# Nanobody variants against a bacterial HicB-like antitoxin

The surface covered by the binder ran from the β-strands of the target, across neighbouring loops, to one face of a helix. The target was a bacterial protein containing a HicB-like antitoxin domain, and the binder was a 119-residue nanobody.

Target sequence: MKDRKVEKVLKYTVVFEPSEEGGYVASVPVLPGCLSQGETFEEATKMIKDAISGYLVVLKEKGEEIPKESGEVVISKVEVYGPSL

Starting nanobody: EVQLLESGGGEVQPGGSLRLSCAASGFTVSDDTMSWYRQAPGKQREWVSHIHIPGSTAYAESVKGRFTISRDNAKNTLYLQMSSLRAEDTAVYYCARGRYIIPRSERVWGQGTLVTVKP

The predicted pose of the binder on its target:
């Protein structure tokens, strides 16, 4: 019998970026280099969840601490006047 | 300067295997997420695989179970082991360095290596 203790769901902020190949590239700010792609938003979401799980398993196997988010993240756009071209 | 040079392409029969290499210079392959892409004639470039900084991997559904991405940090080289090749795998294969600084992506590409799987 395999007994796995899961005390809580881990949550990570994911940023989705339109891809030149179509669809989206998804990345995770607190996991450097953790990314995935999908032809649709739904697919990219599924793929980034899988990527995060594999990333965390490898960190655990290497004895590295699992990064966690400890607060609310706000992502926003602000406008500035650019320098002359 | 950052450079990527792919090699190992060629002709192969269906069901065959090839190993692609991507020699990198100007950066360390383990410091960035490295990727393989491919582009068939007349088609849009598509993603094949990533190897993430800690070593975890991800694959496009069309190649899962048949392709394996890896790297050799001592040789500063990225690999793609391809097996059970099919006609639809015929394409020019590119390695790429992706640096994803939120919310921006930057990619550096090699020149590509041609893989032809005979019908």
């Amino acid at each position: 019998m395999k007994d796995r203790k899961v005390e809580k769901v881990l949550k990570y902020t994911v940023v989705f970026e339109p891809s030149e190949e179509g669809g989206y590239v998804a990345s995770v700010p607190v996991l450097p280099g953790c990314l995935s792609q999908g032809e649709t938003f739904e697919e990219a979401t599924k793929m980034i969840k899988d990527a995060i799980s594999g990333y965390l398993v490898v960190l655990k196997e290497k004895g590295e601490e699992i990064p966690k988010e400890s607060g609310e993240v706000v992502i926003s756009k602000v406008e500035v006047y650019g320098p002359s071209l | 300067e950052v450079q990527l040079l792919e090699s190992g392409g060629g002709e192969v029969q269906p069901g065959g295997s090839l190993r692609l290499s991507c020699a990198a210079s100007g950066f360390t392959v383990s410091d960035d997420t490295m990727s393989w892409y491919r582009q068939a004639p007349g088609k849009q470039r598509e993603w094949v695989s990533h190897i993430h900084i800690p070593g975890s991997t991800a694959y496009a559904e069309s190649v899962k179970g048949r392709f394996t991405i890896s790297r050799d940090n001592a040789k500063n080289t990225l690999y793609l082991q391809m097996s059970s090749l099919r006609a639809e795998d015929t394409a020019v294969y590119y390695c790429a360095r992706g640096r994803y600084i939120i919310p921006r992506s930057e990619r550096v590409w090699g020149q590509g290596t041609l893989v032809t799987v005979k019908p």

All structures and binding outcomes described here were computed, not measured. Each candidate made one change to the current lead, the best design up to that point, and was compared with it.

## T33N

T33N, in CDR1, ranked lower than the starting design, which remained the current lead. Neither nanobody could be placed reliably on the target, so contacts could not explain the difference.

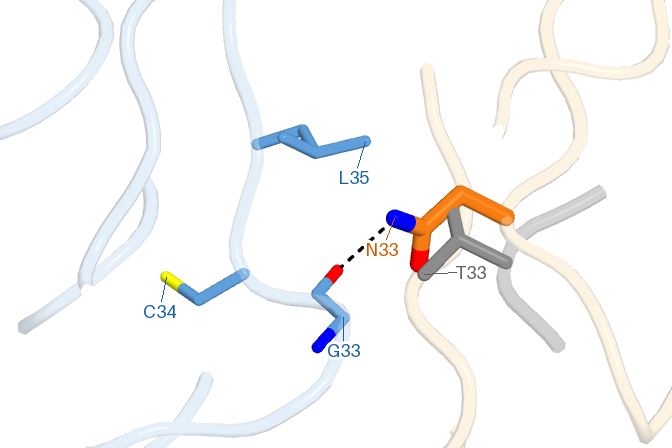
T33N near target G33, C34 and L35, with the old side chain gray, the new one orange and target residues blue. The close-ups each come from a single predicted structure, whose polar contacts are dashed; the text follows the consensus of the predictions, so the two can differ.

## P103G

P103G, in CDR3, ranked higher and became the current lead. The binding mode had been uncertain with proline, whereas the glycine backbone formed a hydrogen bond to target E17. Glycine has the amide hydrogen that proline lacks and allows more backbone conformations, either of which may have helped the loop meet this strand.

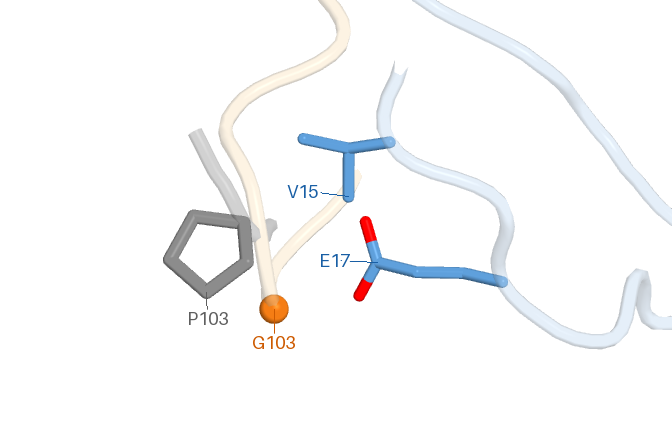
P103G beside target V15 and E17.

## S56Y

With S56Y in CDR2, predicted binding was much weaker. Serine had rested against G54 of the target helix, and the tyrosine candidate had no dependable binding mode. A helical glycine lets a partner approach closely, probably leaving too little room for a ring.

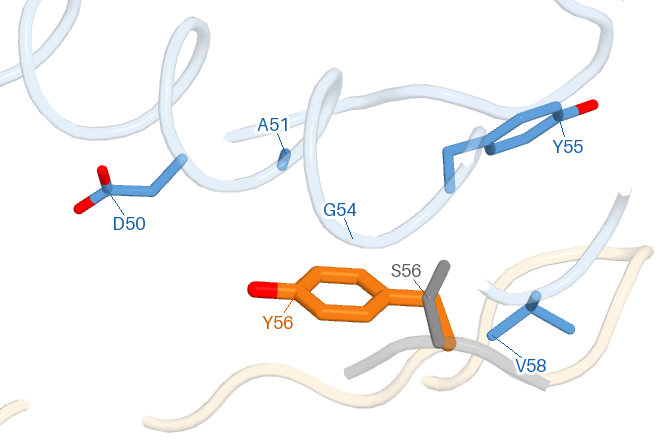
S56Y with target D50, A51, G54, Y55 and V58.

## H50V

H50V, in CDR2, was predicted to destabilize the complex. Histidine had packed against target L35, which the shorter valine only grazed. Binder T33 and I102 gained contacts with target G33 and P29, respectively, but binder Y37 and R45 lost their packing on target E21, and R45 its salt bridge to target E20. The losses apparently outweighed the gains.

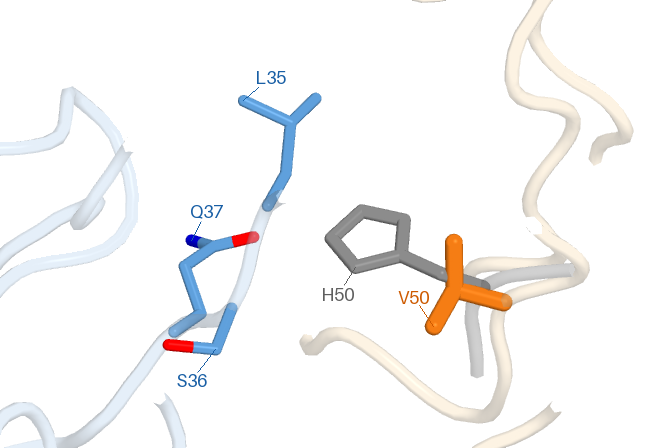
H50V beside target L35, S36 and Q37.

## H52Y

The CDR2 change H52Y ranked much higher and joined P103G in the current lead. Tyrosine kept the histidine's packing on target C34 and Y55 and its hydrogen bond to the target L35 backbone, while also reaching target A51. The larger ring plausibly filled the space between loop and helix better.

Nearby, binder T33 shifted from target L35 to G33. Binder H50 took over hydrogen bonding to target Q37 from binder Y37, which also lost contact with target E21.

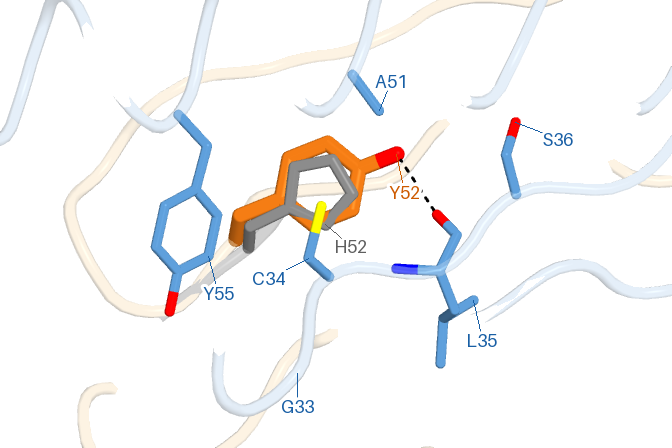
H52Y among target C34, L35, A51 and Y55.

## H50T

H50T made predicted binding much weaker. Histidine had lain against target L35 and hydrogen-bonded to target Q37; with threonine, no reliable complex emerged. The short, branched side chain probably could not span both partners.

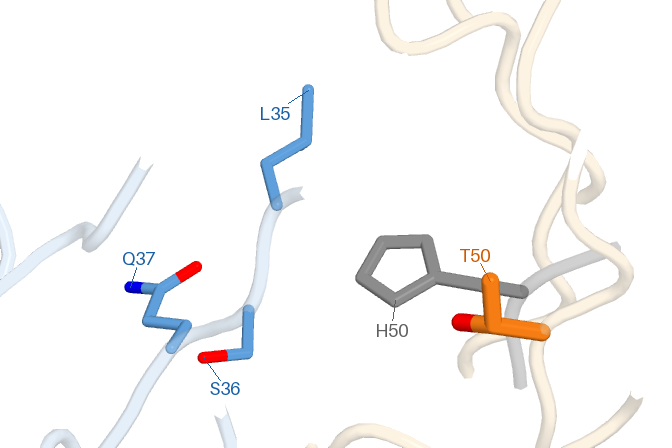
H50T with target L35, S36 and Q37.

## G103R

G103R was predicted to destabilize the complex greatly. The backbone hydrogen bond to target E17 disappeared, and arginine found no lasting partner. Binder Y100 also lost its hydrogen bond and packing with E17, and binder R45 its salt bridge to target E20. Since arginine has an amide hydrogen too, glycine's advantage likely involved its flexibility or small size.

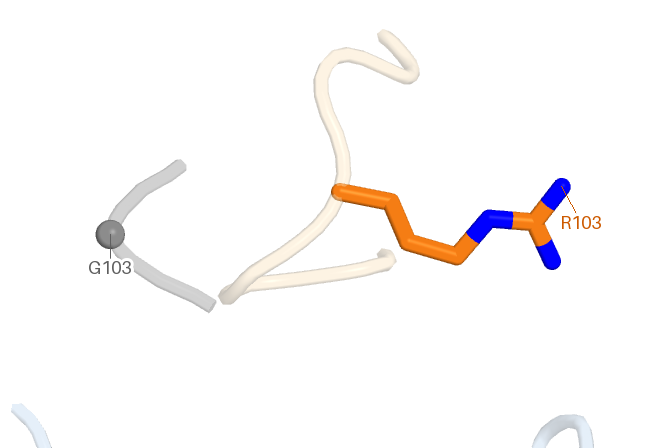
G103R, with the old binder laid onto the new pose and no target residue near enough to draw.

## G98M

G98M, in CDR3, strengthened predicted binding and was carried forward with P103G/H52Y. Glycine had made no persistent contact, whereas methionine packed against target L35, as binder Y52 now did too. Covering this hydrophobic leucine seemed to outweigh the loss of the salt bridge between binder R45 and target E20.

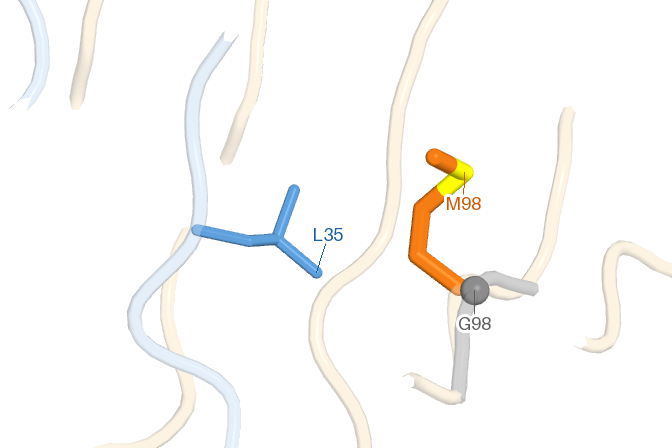
G98M next to target L35.

## S56H

S56H ranked far below the current lead. Histidine retained serine's contacts with target G54 and V58, added packing on target Y55, and hydrogen-bonded to the target backbone at A51 and Y55. However, binder Y52 lost its packing on target L35 and Y55. The bulkier residue may have gained its contacts at the expense of a more valuable neighbour.

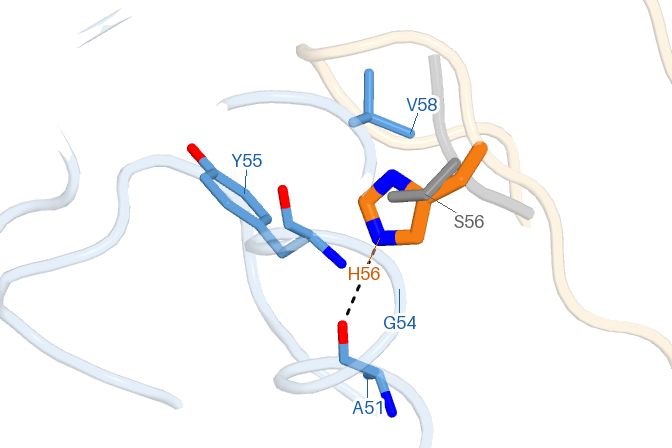
S56H with target A51, G54, Y55 and V58.

## P54M

Predicted binding was far weaker with P54M in CDR2. Proline had sat against Y55, V58 and L59 of the target helix, its backbone hydrogen-bonded to target K62. The methionine candidate could not be positioned with confidence, suggesting that hydrophobicity alone could not replace the compact, rigid ring.

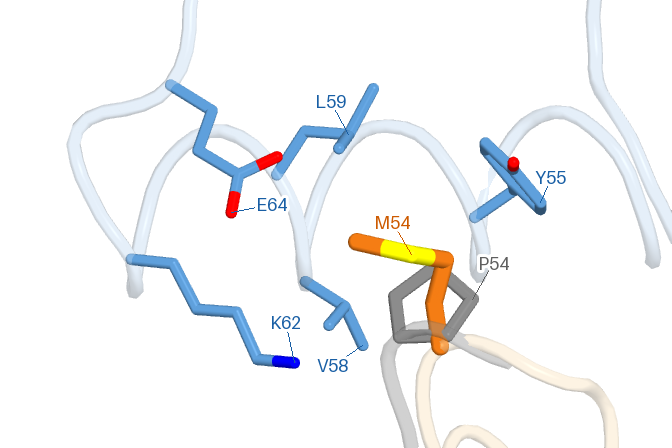
P54M near target Y55, V58, L59, K62 and E64.

## R107A

R107A, in CDR3, ranked lower. Arginine had formed salt bridges with target E20 and E21, while alanine made no consistent contact, and binder Y52 also lost its packing on target L35. Removing a positive charge opposite this acidic loop was a likely cost.

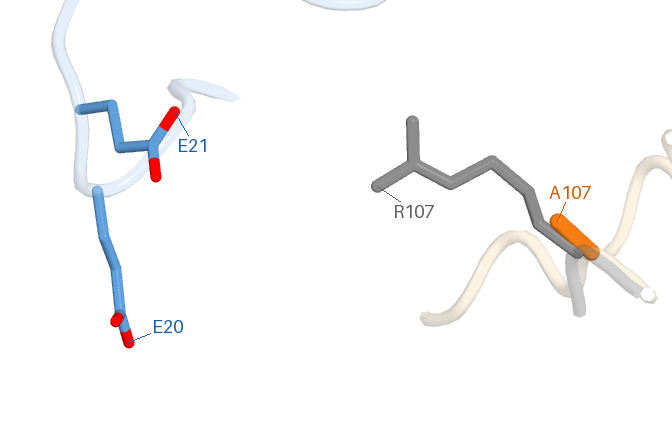
R107A with target E20 and E21.

## H50R

H50R weakened predicted binding. Arginine preserved the contact with target L35 and the hydrogen bond to target Q37 but no longer packed on Q37, and binder R107 lost its salt bridge to target E20. A flexible chain appeared to fit here less well than the flat histidine ring.

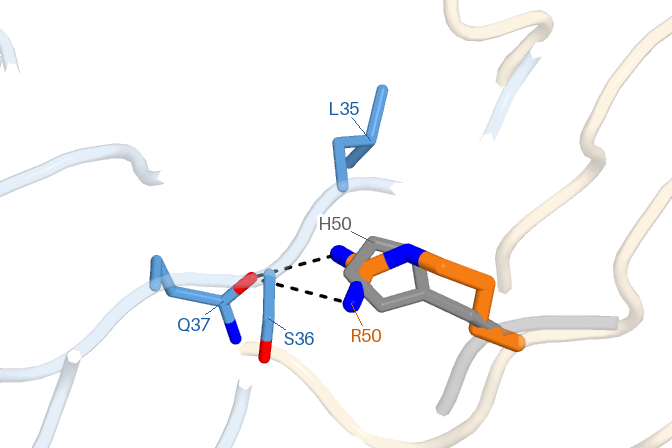
H50R beside target L35, S36 and Q37.

## P54A

P54A was predicted to destabilize the complex severely. Proline's contacts with the target helix gave way to an uncertain binding mode. Alanine is small, so excess bulk could not be the general explanation at this position.

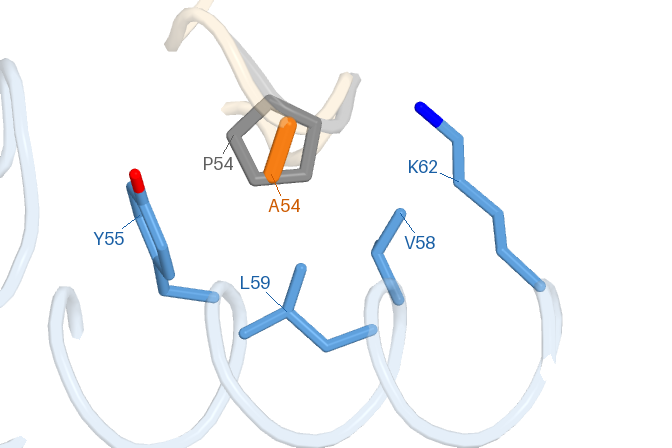
P54A near target Y55, V58, L59 and K62.

## P54G

The P54G candidate ranked much lower and yielded no trustworthy placement. Glycine removed both the ring that had covered target Y55, V58 and L59 and its restraint on the backbone, which may have left CDR2 too mobile.

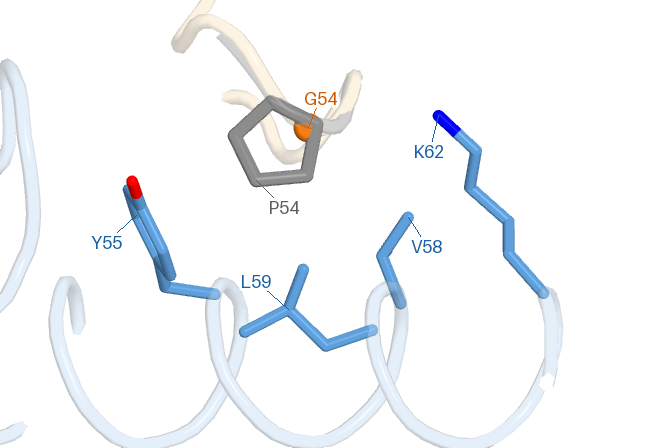
P54G laid onto the earlier design's pose, with target Y55, V58, L59 and K62.

## Y100D

Y100D, in CDR3, left predicted binding essentially unchanged and was not retained. Tyrosine had packed on target V25 and S27, whereas aspartate touched target L35. Binder Y52 lost its packing on L35, and binder R107 its salt bridges to target E20 and E21. The contacts did not explain why these losses were tolerated here but not with R107A.

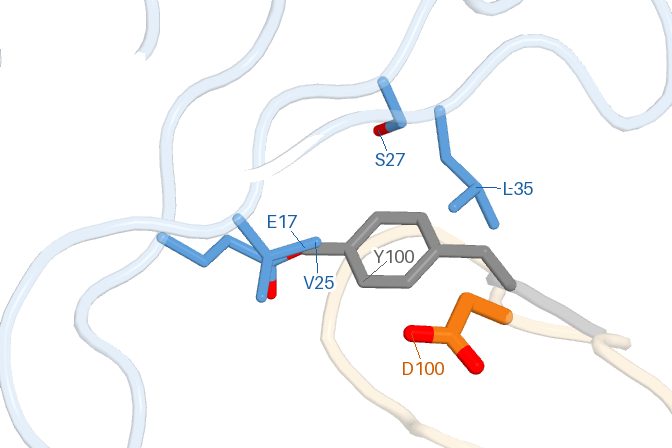
Y100D among target E17, V25, S27 and L35.

## S56V

S56V ranked far lower. Serine's fit against target G54 and V58 was replaced by a complex too uncertain to interpret. Even valine's modest branching may have crowded the helix, although loss of the hydroxyl could also have mattered.

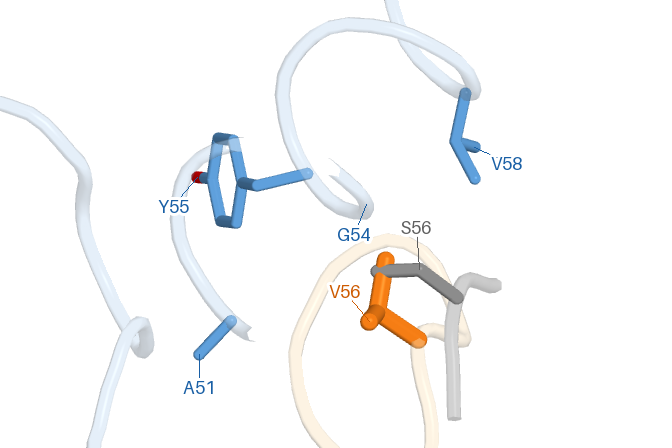
S56V with target A51, G54, Y55 and V58.

## P54W

P54W greatly weakened predicted binding. Where proline had engaged the target helix from Y55 to K62, tryptophan gave no credible arrangement. Large and small replacements thus fared alike, pointing to a need for proline's shape and rigidity.

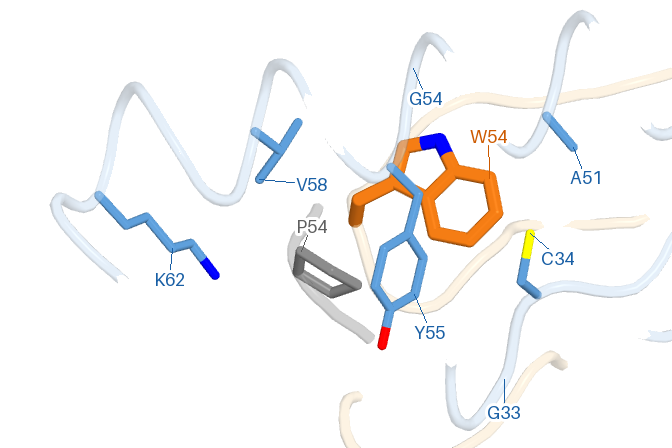
P54W near target C34, A51, G54, Y55, V58 and K62.

## Y100N

Y100N ranked about level with the current lead, which was kept. Asparagine gave up tyrosine's contact with target V25, still touched target S27, and hydrogen-bonded to target E17 and S27. These polar contacts may have offset both the reduced packing and a lost salt bridge between binder R107 and target E20.

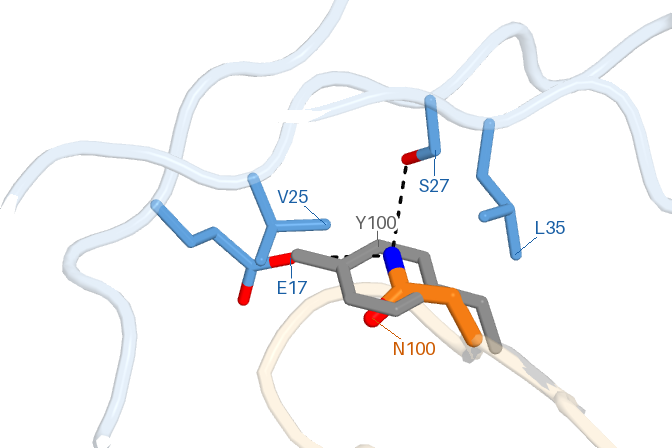
Y100N among target E17, V25, S27 and L35.

## Y52F

With Y52F, predicted binding was about the same, and the change was not adopted. Phenylalanine still packed on target C34, A51 and Y55 but lost the packing and backbone hydrogen bond at target L35. Binder Q44 gained packing on target E21 and a hydrogen bond to its backbone. The ring therefore seemed more important than the hydroxyl, though the new contacts may have compensated.

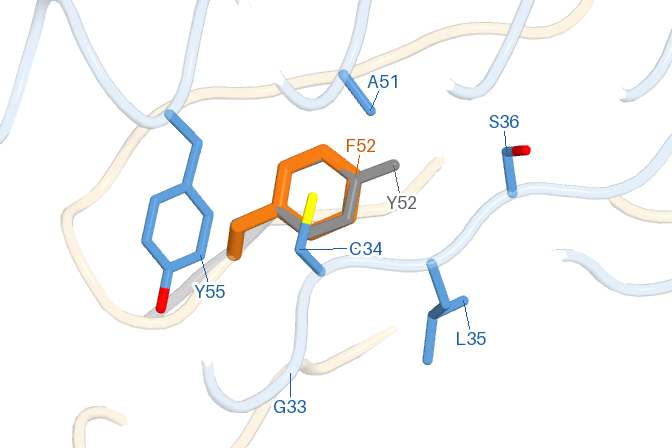
Y52F among target C34, L35, A51 and Y55.

## H52Y/G98M/P103G

The best design overall carried H52Y/G98M/P103G. It ranked far higher than the start and had a confidently modelled interface.

Final nanobody: EVQLLESGGGEVQPGGSLRLSCAASGFTVSDDTMSWYRQAPGKQREWVSHIYIPGSTAYAESVKGRFTISRDNAKNTLYLQMSSLRAEDTAVYYCARMRYIIGRSERVWGQGTLVTVKP

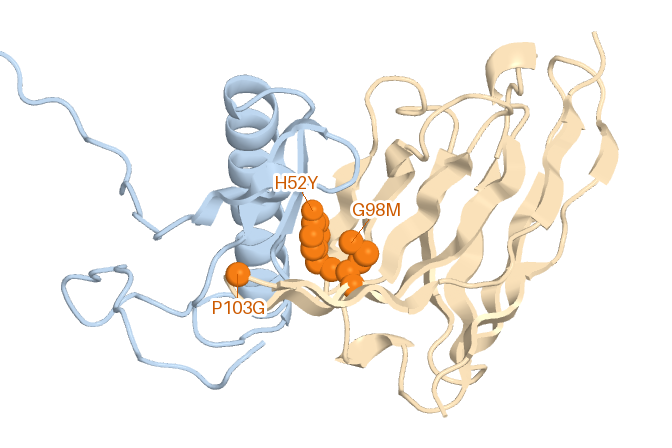
The whole final complex, with the target pale blue, the binder pale orange and the H52Y/G98M/P103G positions as orange spheres.

The predictions favored a binder whose CDR2 fitted closely against the target helix and the loop around target L35. This meant a six-membered aromatic ring at binder position 52, proline at 54 against target Y55, V58 and L59, and a small serine at 56 opposite target G54. Histidine at binder position 50 best engaged target L35 and Q37, while methionine at 98 added hydrophobic cover for L35.

Elsewhere in CDR3, they favored glycine at 103 for a backbone hydrogen bond to target E17, and arginine at 107 facing target E20 and E21. Binder position 100 tolerated smaller polar residues. The changes to avoid in the binder, by the same predictions, were replacing P54, H50 or G103, enlarging S56, and trimming away the charged side chain of R107.